# Designing a minibinder against a Bet v I/Major latex protein domain

The binder covers a patch made of a β-strand near the target's N terminus, the neighboring C-terminal helix, and the loop leading into that helix. The target is a Bet v I/Major latex protein domain-containing protein from Pentapetalae.

Target sequence: MGVTGKLEVEVDIKCHGDLFHELFGKKPHHLPNITPDKVHICNAHEGDFGKPGSVISWDYTLDGKKCVAKEIVEAIDEENKSVRFKIIEGDLLKEFKCLTISVHVIPRGEETAVKWLAEFEKIADDGPYPTKIMDFCISITKDIEDHHLKA

The starting minibinder, 93 residues long: MESEEELERRLERRRRELREAEDALNSLFERYGAGGRIKGVEPEDPSPFVGILRAFSSKNIEAASEILRALDRFLEAAGRVRVAKRRLEEARR

Folding the sequences together gives this model.
């Protein structure tokens, strides 16, 4: 059994959190238009965008390397503004036996935070933690923020 | 084939690298007022450090990214110490 754990990062954002939740919950295929240098293609491989149980595929660049992933949308929680994705294929599973990524929009009074959560089991005890994919998530959060804060 | 002496020197080098990465990470926590510090514990199990990030709060995205990259370097250094310790233990059997 490899190392299991959770890695969680919260960042404050200046744009409306409903825009984040809508993007990941209903229209993730808009990401390539928002951050084309990082996310290139998003397709609904099975089912439809915005539906729990759908399978979404991604073409993206991480650390200068072109990558692919497929995920199942396990849950979309409209009340708590969260989306949970289980990775089922792709480059991330070369290092992780299991990997689930969630994005949560959290009200902080007059501010809003975005929380990214990675839940994982490593293939090898000395393999990496999911810090690189978490940093990627933070990076696209800034691009989404910049997109919605346009002058 | 590495001698026991070579493995001991490698372990000591990996420990120095870990201390440097720990210091860098703690400096970022201090700079950004994130609270908490990581102590100079030789990592046999780095899982407790994952919990520290849950308490981390950042007022800007660049600070969070900088801290996460420093954490990545720290966790990689901890893993290298763990591997170096295991190899030395195996050579001494």
């Amino acid at each position: 059994m490899g190392v299991t754990g959770k890695l969680e990062v919260e960042v404050d954002i200046k744009c409306h959190g409903d825009l984040f939740h809508e993007l990941f919950g209903k229209k993730p295929h808009h990401l390539p238009n928002i951050t084309p240098d990082k996310v290139h293609i998003c397709n609904a491989h099975e089912g439809d965008f915005g539906k729990p149980g759908s399978v979404i595929s991604w073409d993206y660049t991480l650390d200068g390397k072109k990558c692919v992933a497929k995920e199942i949308v396990e849950a979309i929680d409209e009340e708590n503004k969260s989306v949970r994705f289980k990775i089922i294929e792709g480059d991330l599973l070369k290092e992780f036996k299991c990997l689930t990524i969630s994005v949560h929009v959290i009200p902080r009074g007059e501010e809003t935070a975005v929380k990214w959560l990675a839940e994982f089991e490593k293939i090898a005890d000395d393999g990496p933690y999911p810090t690189k994919i978490m940093d990627f998530c933070i990076s696209i959060t800034k691009d989404i923020e910049d997109h919605h804060l346009k002058a | 084939m590495e001698s026991e002496e070579e493995l001991e020197r490698r372990l000591e080098r990996r420990r120095r690298e870990l201390r440097e990465a720990e210091d860098a990470l703690n400096s970022l926590f201090e700079r950004y007022g994130a609270g908490g510090r990581i102590k100079g514990v030789e990592p046999e199990d780095p899982s407790p450090f994952v919990g520290i990030l849950r308490a981390f709060s950042s007022k800007n995205i660049e600070a969070a990214s900088e801290i996460l990259r420093a954490l990545d370097r720290f966790l990689e250094a901890a893993g290298r110490v763990r591997v170096a310790k295991r190899r030395l233990e195996e050579a001494r059997r």

All structures and outcomes here are computed, and no experiment supports them. Each variant is built from and compared with the working design, the best one so far. Mutations are always in the binder.

## L68V

L68, on the binder's second helix, packs against target V9, T131, M134 and D135. Valine reduces predicted binding. The model finds no reliable pose, and the shorter side chain probably cannot reach between the target's strand and helix.

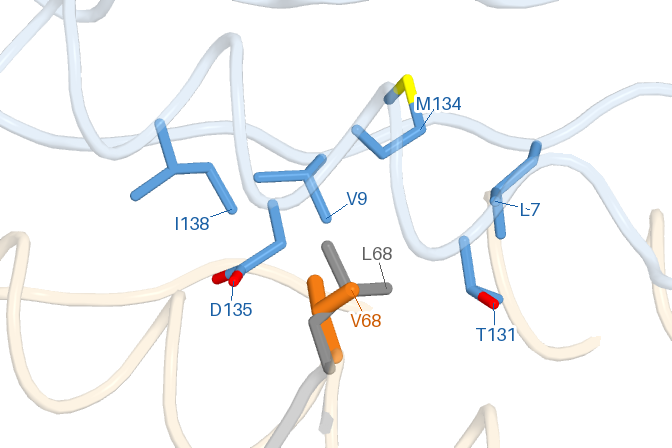
L68V near target V9, T131, M134 and D135, with the old side chain gray, the new one orange and target residues blue. Only one of the repeated predictions is pictured each time, with dashes for its possible hydrogen bonds; the description keeps to bonds found in a majority of the models.

## D72E

On the same helix, D72 hydrogen-bonds to target T131 and forms a salt bridge with K132. This variant scores far below the working design and has no dependable pose. The charge is the same, so the extra methylene likely misplaces the carboxylate.

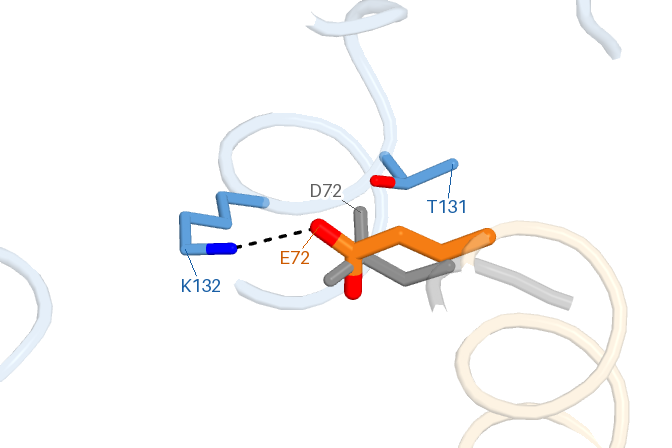
D72E with target T131 and K132.

## I61P

I61 sits early in that helix, against target V11, I138, T141 and K142. By the model, the proline variant is much less likely to bind, and its placement is uncertain. Proline may distort the helix and alter this packing.

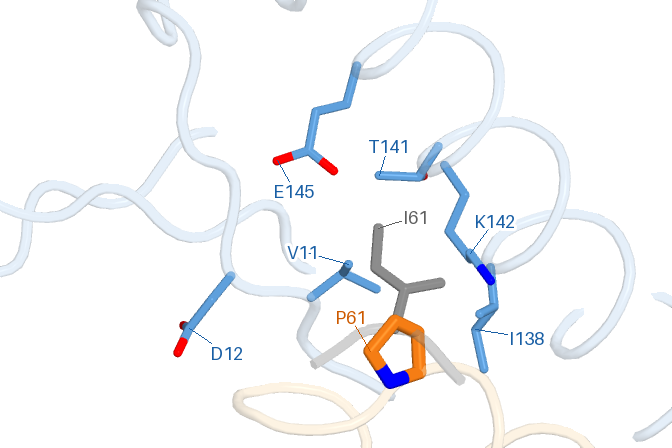
I61P among target V11, I138, T141 and K142.

## V50I/I61K/E62Y

Loop residue V50 grazes target K6, I61 fills the site just described, and E62 has no lasting contact. Predicted binding falls sharply, with no convincing pose. Lysine between target V11, I138 and K142 is a plausible culprit, but the mutations cannot be separated.

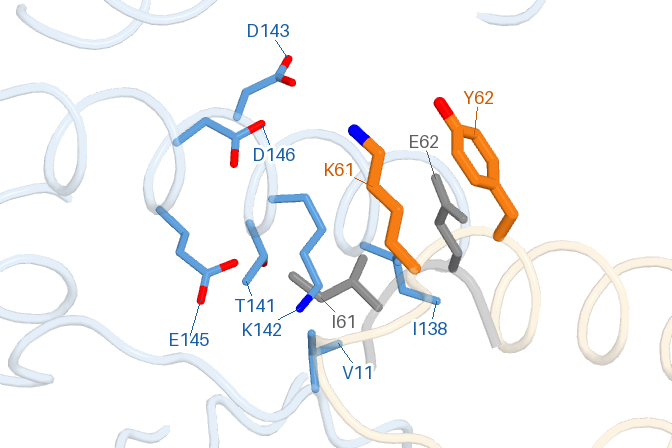
I61K/E62Y beside target V11, I138 and K142.

## I52E

I52, on the binder's second strand, makes no steady contact with the target. Glutamate improves predicted binding and enters the working design. E52 has no steady contact either, though binder E62 gains a salt bridge with target K142. The local contacts do not explain the gain.

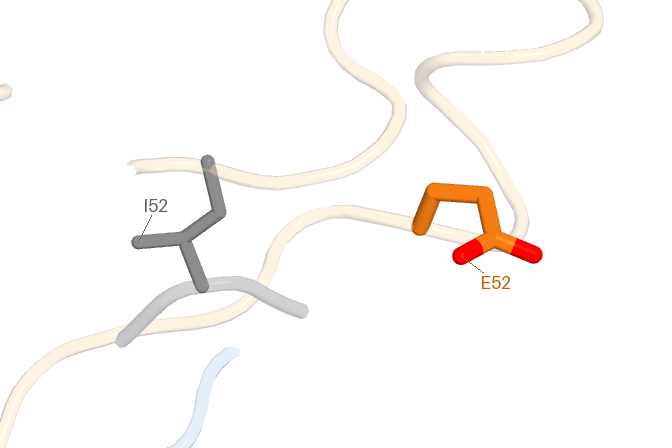
I52E, with the old binder overlaid on the new pose and no target residue close enough to draw.

## L71S

Helix residue L71 rests on target T131. With serine, the design scores far lower and cannot be placed reliably. A small polar side chain probably leaves a gap at the interface, and may also loosen the binder's own packing.

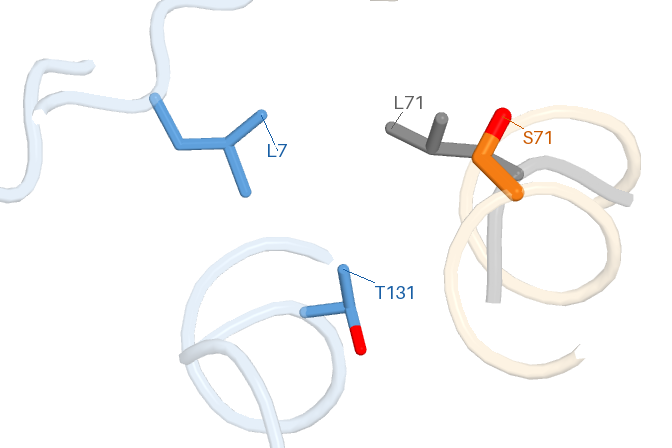
L71S near target L7 and T131.

## L68K

L68 currently contacts target V9, M134 and D135. Lysine makes the design much less likely to bind, by the model, and no trustworthy pose emerges. D135 could offer a salt bridge, but burying a charge beside V9 and M134 presumably costs more.

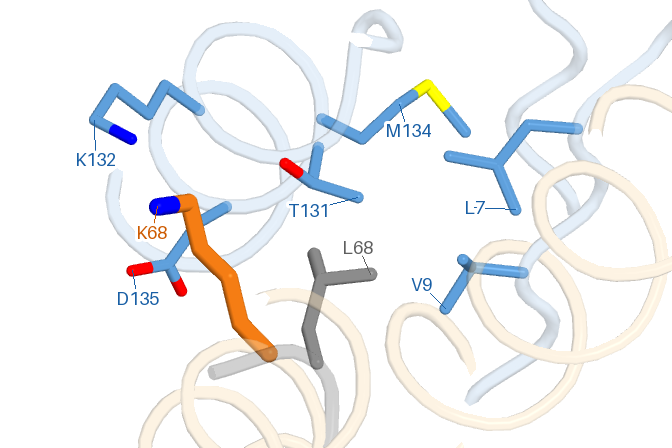
L68K overlaid on the earlier pose, near target V9, M134 and D135.

## S58P

S58, on the second strand, makes backbone hydrogen bonds with target E10 and D12. Predicted binding is about the same with proline, so serine stays. P58, which has no backbone NH, only brushes target E10 and V11. This end of the strand pairing seems forgiving.

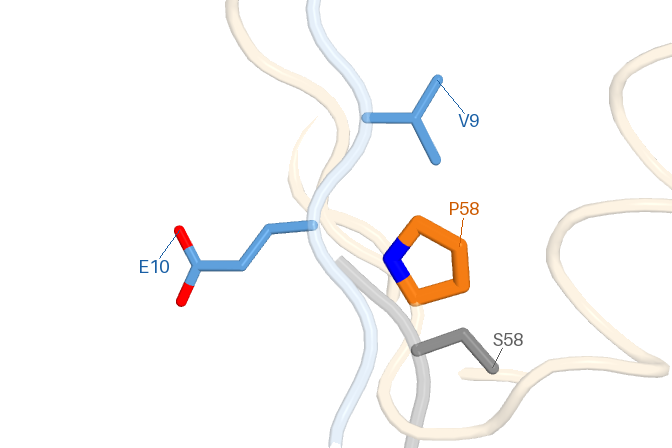
S58P beside target V9 and E10.

## G79N

G79, further along the helix, has no regular partner on the target. The asparagine variant scores above the working design and replaces it. N79 lies against target D126 and hydrogen-bonds to the backbone of D126 and G127, likely anchoring the helix to that loop. Binder V83 also settles against D126, while R82 nears the like-charged target K122.

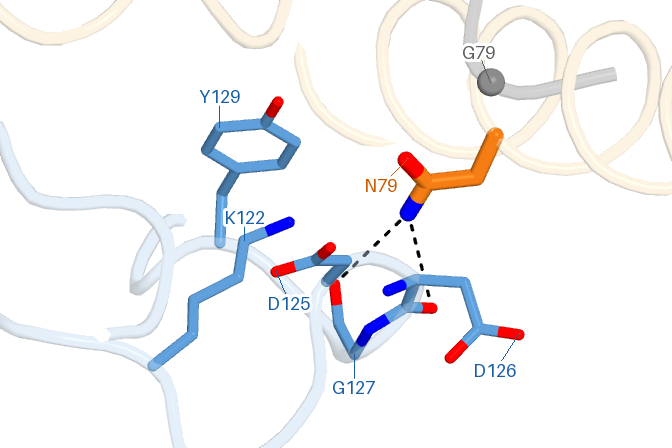
G79N at target D126, G127 and Y129.

## E76Y

Helix residue E76 only skims target P128. Tyrosine lowers predicted binding. The ring finds no steady partner, so it may just replace a helix-friendly surface charge with exposed aromatic bulk.

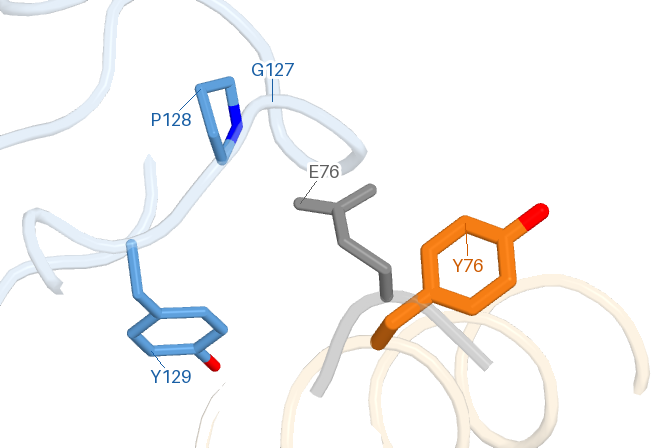
E76Y near target G127, P128 and Y129.

## L53E/R54M/I61T

On the strand, L53 lightly touches target K6 and L7, and R54, initially salt-bridged to target E8, now just brushes K6 and E8. I61 still packs against target V11, I138, T141 and K142. The variant is more likely to bind, by the model, and all three mutations carry forward.

M54 makes backbone hydrogen bonds with target K6 and E8 and packs against L7 and F120. T61 keeps isoleucine's partners, E53 grazes K6, and binder E62 loses its salt bridge. Closer strand pairing is a plausible reason, though this variant cannot credit any one mutation.

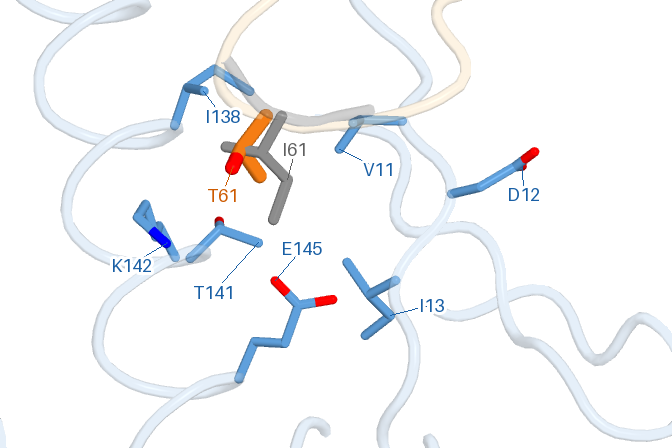
I61T among target V11, I138, T141 and K142.

## E53I

E53 makes only glancing contact with target K6. Predicted binding drops steeply with isoleucine, and the pose becomes uncertain. Lost charge attraction might contribute, but leucine served here earlier, and so light a contact does not explain so large a drop.

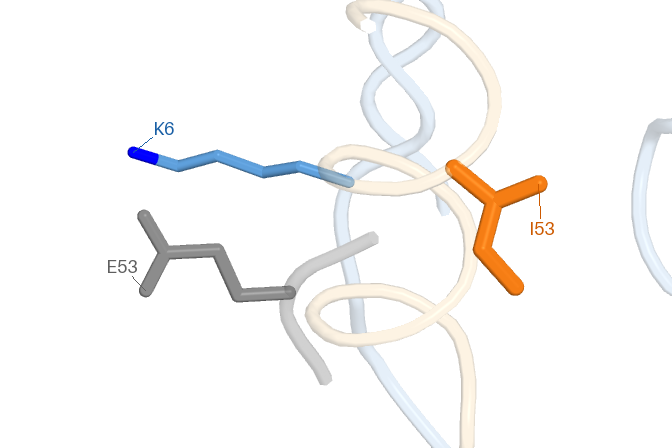
E53I overlaid on the earlier pose, beside target K6.

## V83R

V83, late in the helix, leans on target D126. Arginine scores higher and joins the working design. R83 keeps that packing and adds a salt bridge and a hydrogen bond to the D126 backbone, and binder R86 also pairs with D126. Long, positive side chains appear to suit this acidic loop.

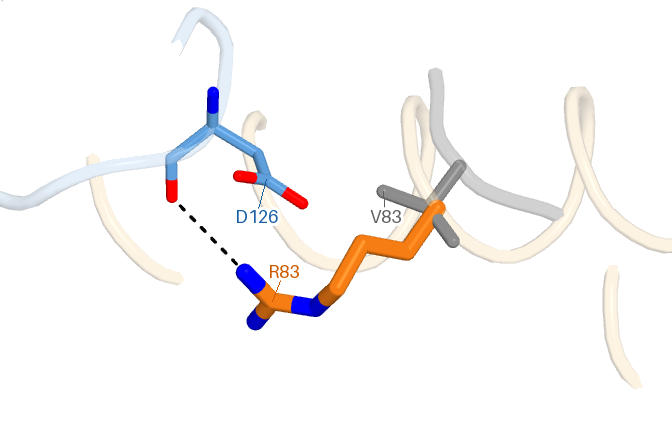
V83R with target D126.

## M54R

M54 pairs through its backbone with target K6 and E8, and its side chain meets L7, F120 and Y129. Restoring arginine reduces predicted binding. R54 has no steady contact and binder R82 loses its hydrogen bond to target Y129, although binder A55 and A64 now touch target E8 and I138, respectively. This reversion isolates methionine's contribution, which probably comes from nonpolar packing that holds the strands together.

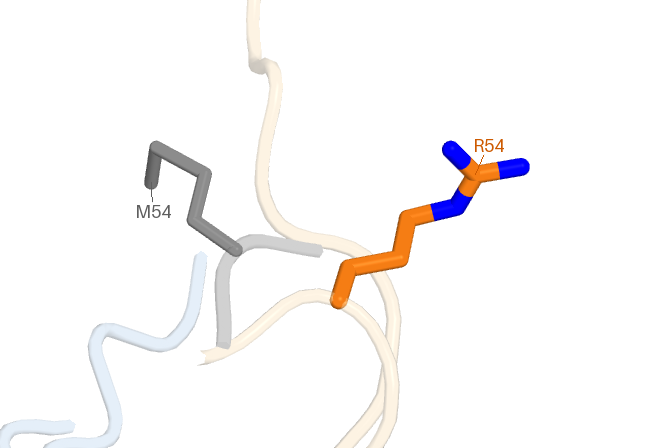
M54R, with the old binder overlaid on the new pose and no target residue close enough to draw.

## K59N

Loop residue K59 makes slight contact with target D12. Asparagine leaves predicted binding essentially unchanged and is not kept. N59 touches D12 just as lightly, and binder A64 gains contact with target V11. The lysine's charge apparently adds little.

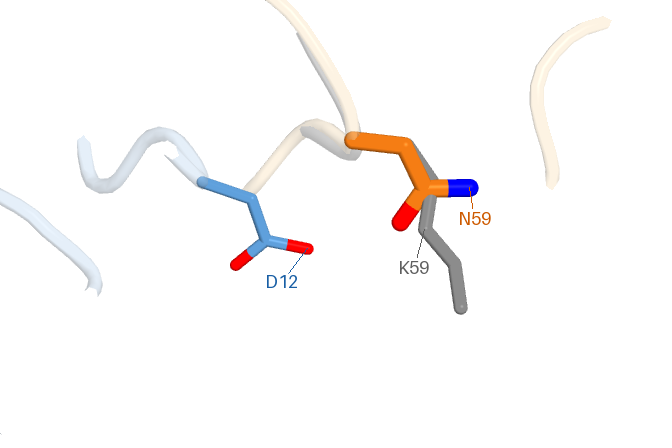
K59N beside target D12.

## R82M

R82, on the helix, hydrogen-bonds to target Y129 but sits near the positive K122. Methionine scores about level, so arginine remains. M82 packs against target D126 instead, and shedding the repulsion may offset losing the hydrogen bond.

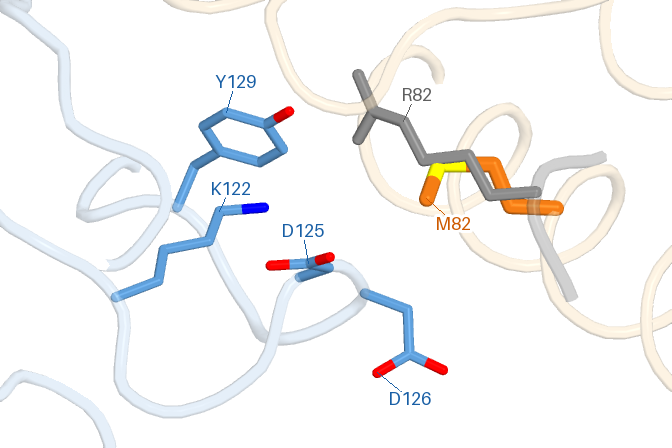
R82M among target K122, D126 and Y129.

## A64L

Helix residue A64 lies just within reach of target V9, V11 and I138. The leucine variant scores far below the working design. L64 packs against those residues and binder F56 gains target L7, but binder M54, F56 and T61 lose their packing on target F120, V9 and T141, respectively. The larger side chain seems to wedge the surfaces apart.

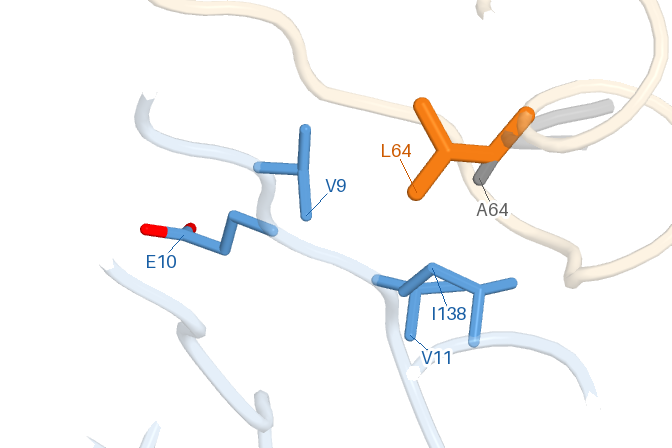
A64L against target V9, V11 and I138.

## E52F/F56L/A64T

E52 by now makes backbone hydrogen bonds with target T4 and K6, and both packs against and hydrogen-bonds to Y129. F56 pairs with target E8 and E10 and rests on V9, while A64 remains in light contact with V9, V11 and I138. Predicted binding is reduced, and the working design stands.

The strand pairing survives. F52 spreads over target K6, L7, F120 and Y129 without the hydrogen bond to Y129, L56 keeps phenylalanine's contacts, and T64 meets I138. Binder M54 and T61 again lose target F120 and T141. That resemblance to A64L suggests crowding at 64, though any of the mutations could be responsible.

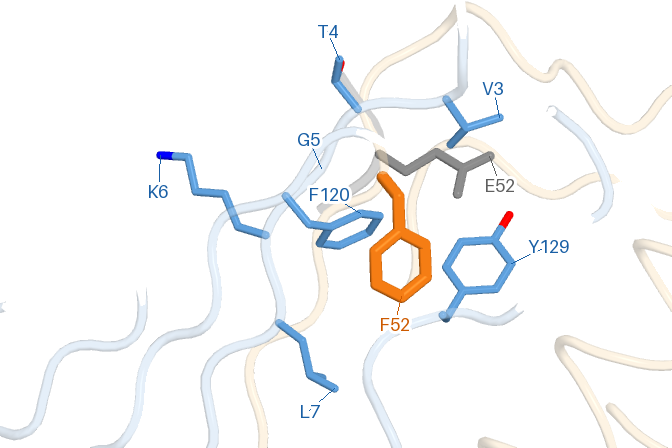
E52F near target K6, L7, F120 and Y129.

## The resulting design

The best design carries I52E/L53E/R54M/I61T/G79N/V83R. It scores far above the starting design, with a confidently predicted interface.

Its sequence: MESEEELERRLERRRRELREAEDALNSLFERYGAGGRIKGVEPEDPSPFVGEEMAFSSKNTEAASEILRALDRFLEAANRVRRAKRRLEEARR

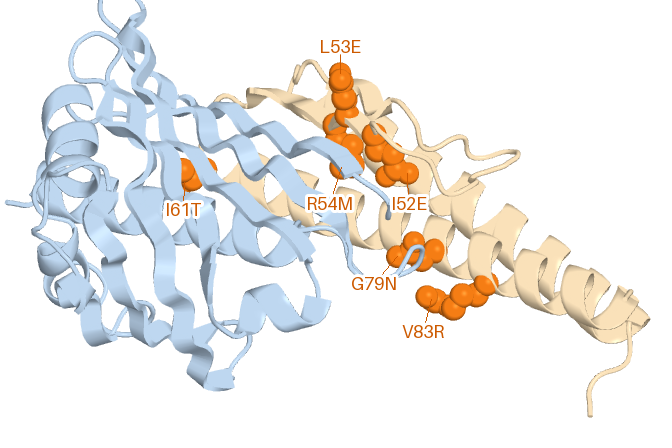
The final complex, with the target pale blue, the binder pale orange and side chains that differ from the start as orange spheres.

## What this target wants from a binder

The predictions favor a strand that pairs with target T4 through D12, using the backbone of binder E52, M54, F56 and S58. At 54 they prefer nonpolar methionine, reaching target L7, F120 and Y129, over arginine. Positions 58, 59 and 82 tolerate the substitutions tried.

Along the binder's helix, fit appears to matter closely. The model favors leucine at 68 and 71, a small alanine at 64, and the short aspartate at 72 for target T131 and K132. Position 61 accepts threonine or isoleucine. Polar contacts line this core in the final model, with binder E62 meeting target K142, and S65 and R69 meeting D135. At the target's D126 loop, the predictions favor asparagine at 79 for backbone hydrogen bonds and arginine at 83, backed by R86.

They disfavor proline at 61, bulk at 64, a shorter or charged side chain at 68, serine at 71, a longer acid at 72, tyrosine at 76 and, for unclear reasons, isoleucine at 53.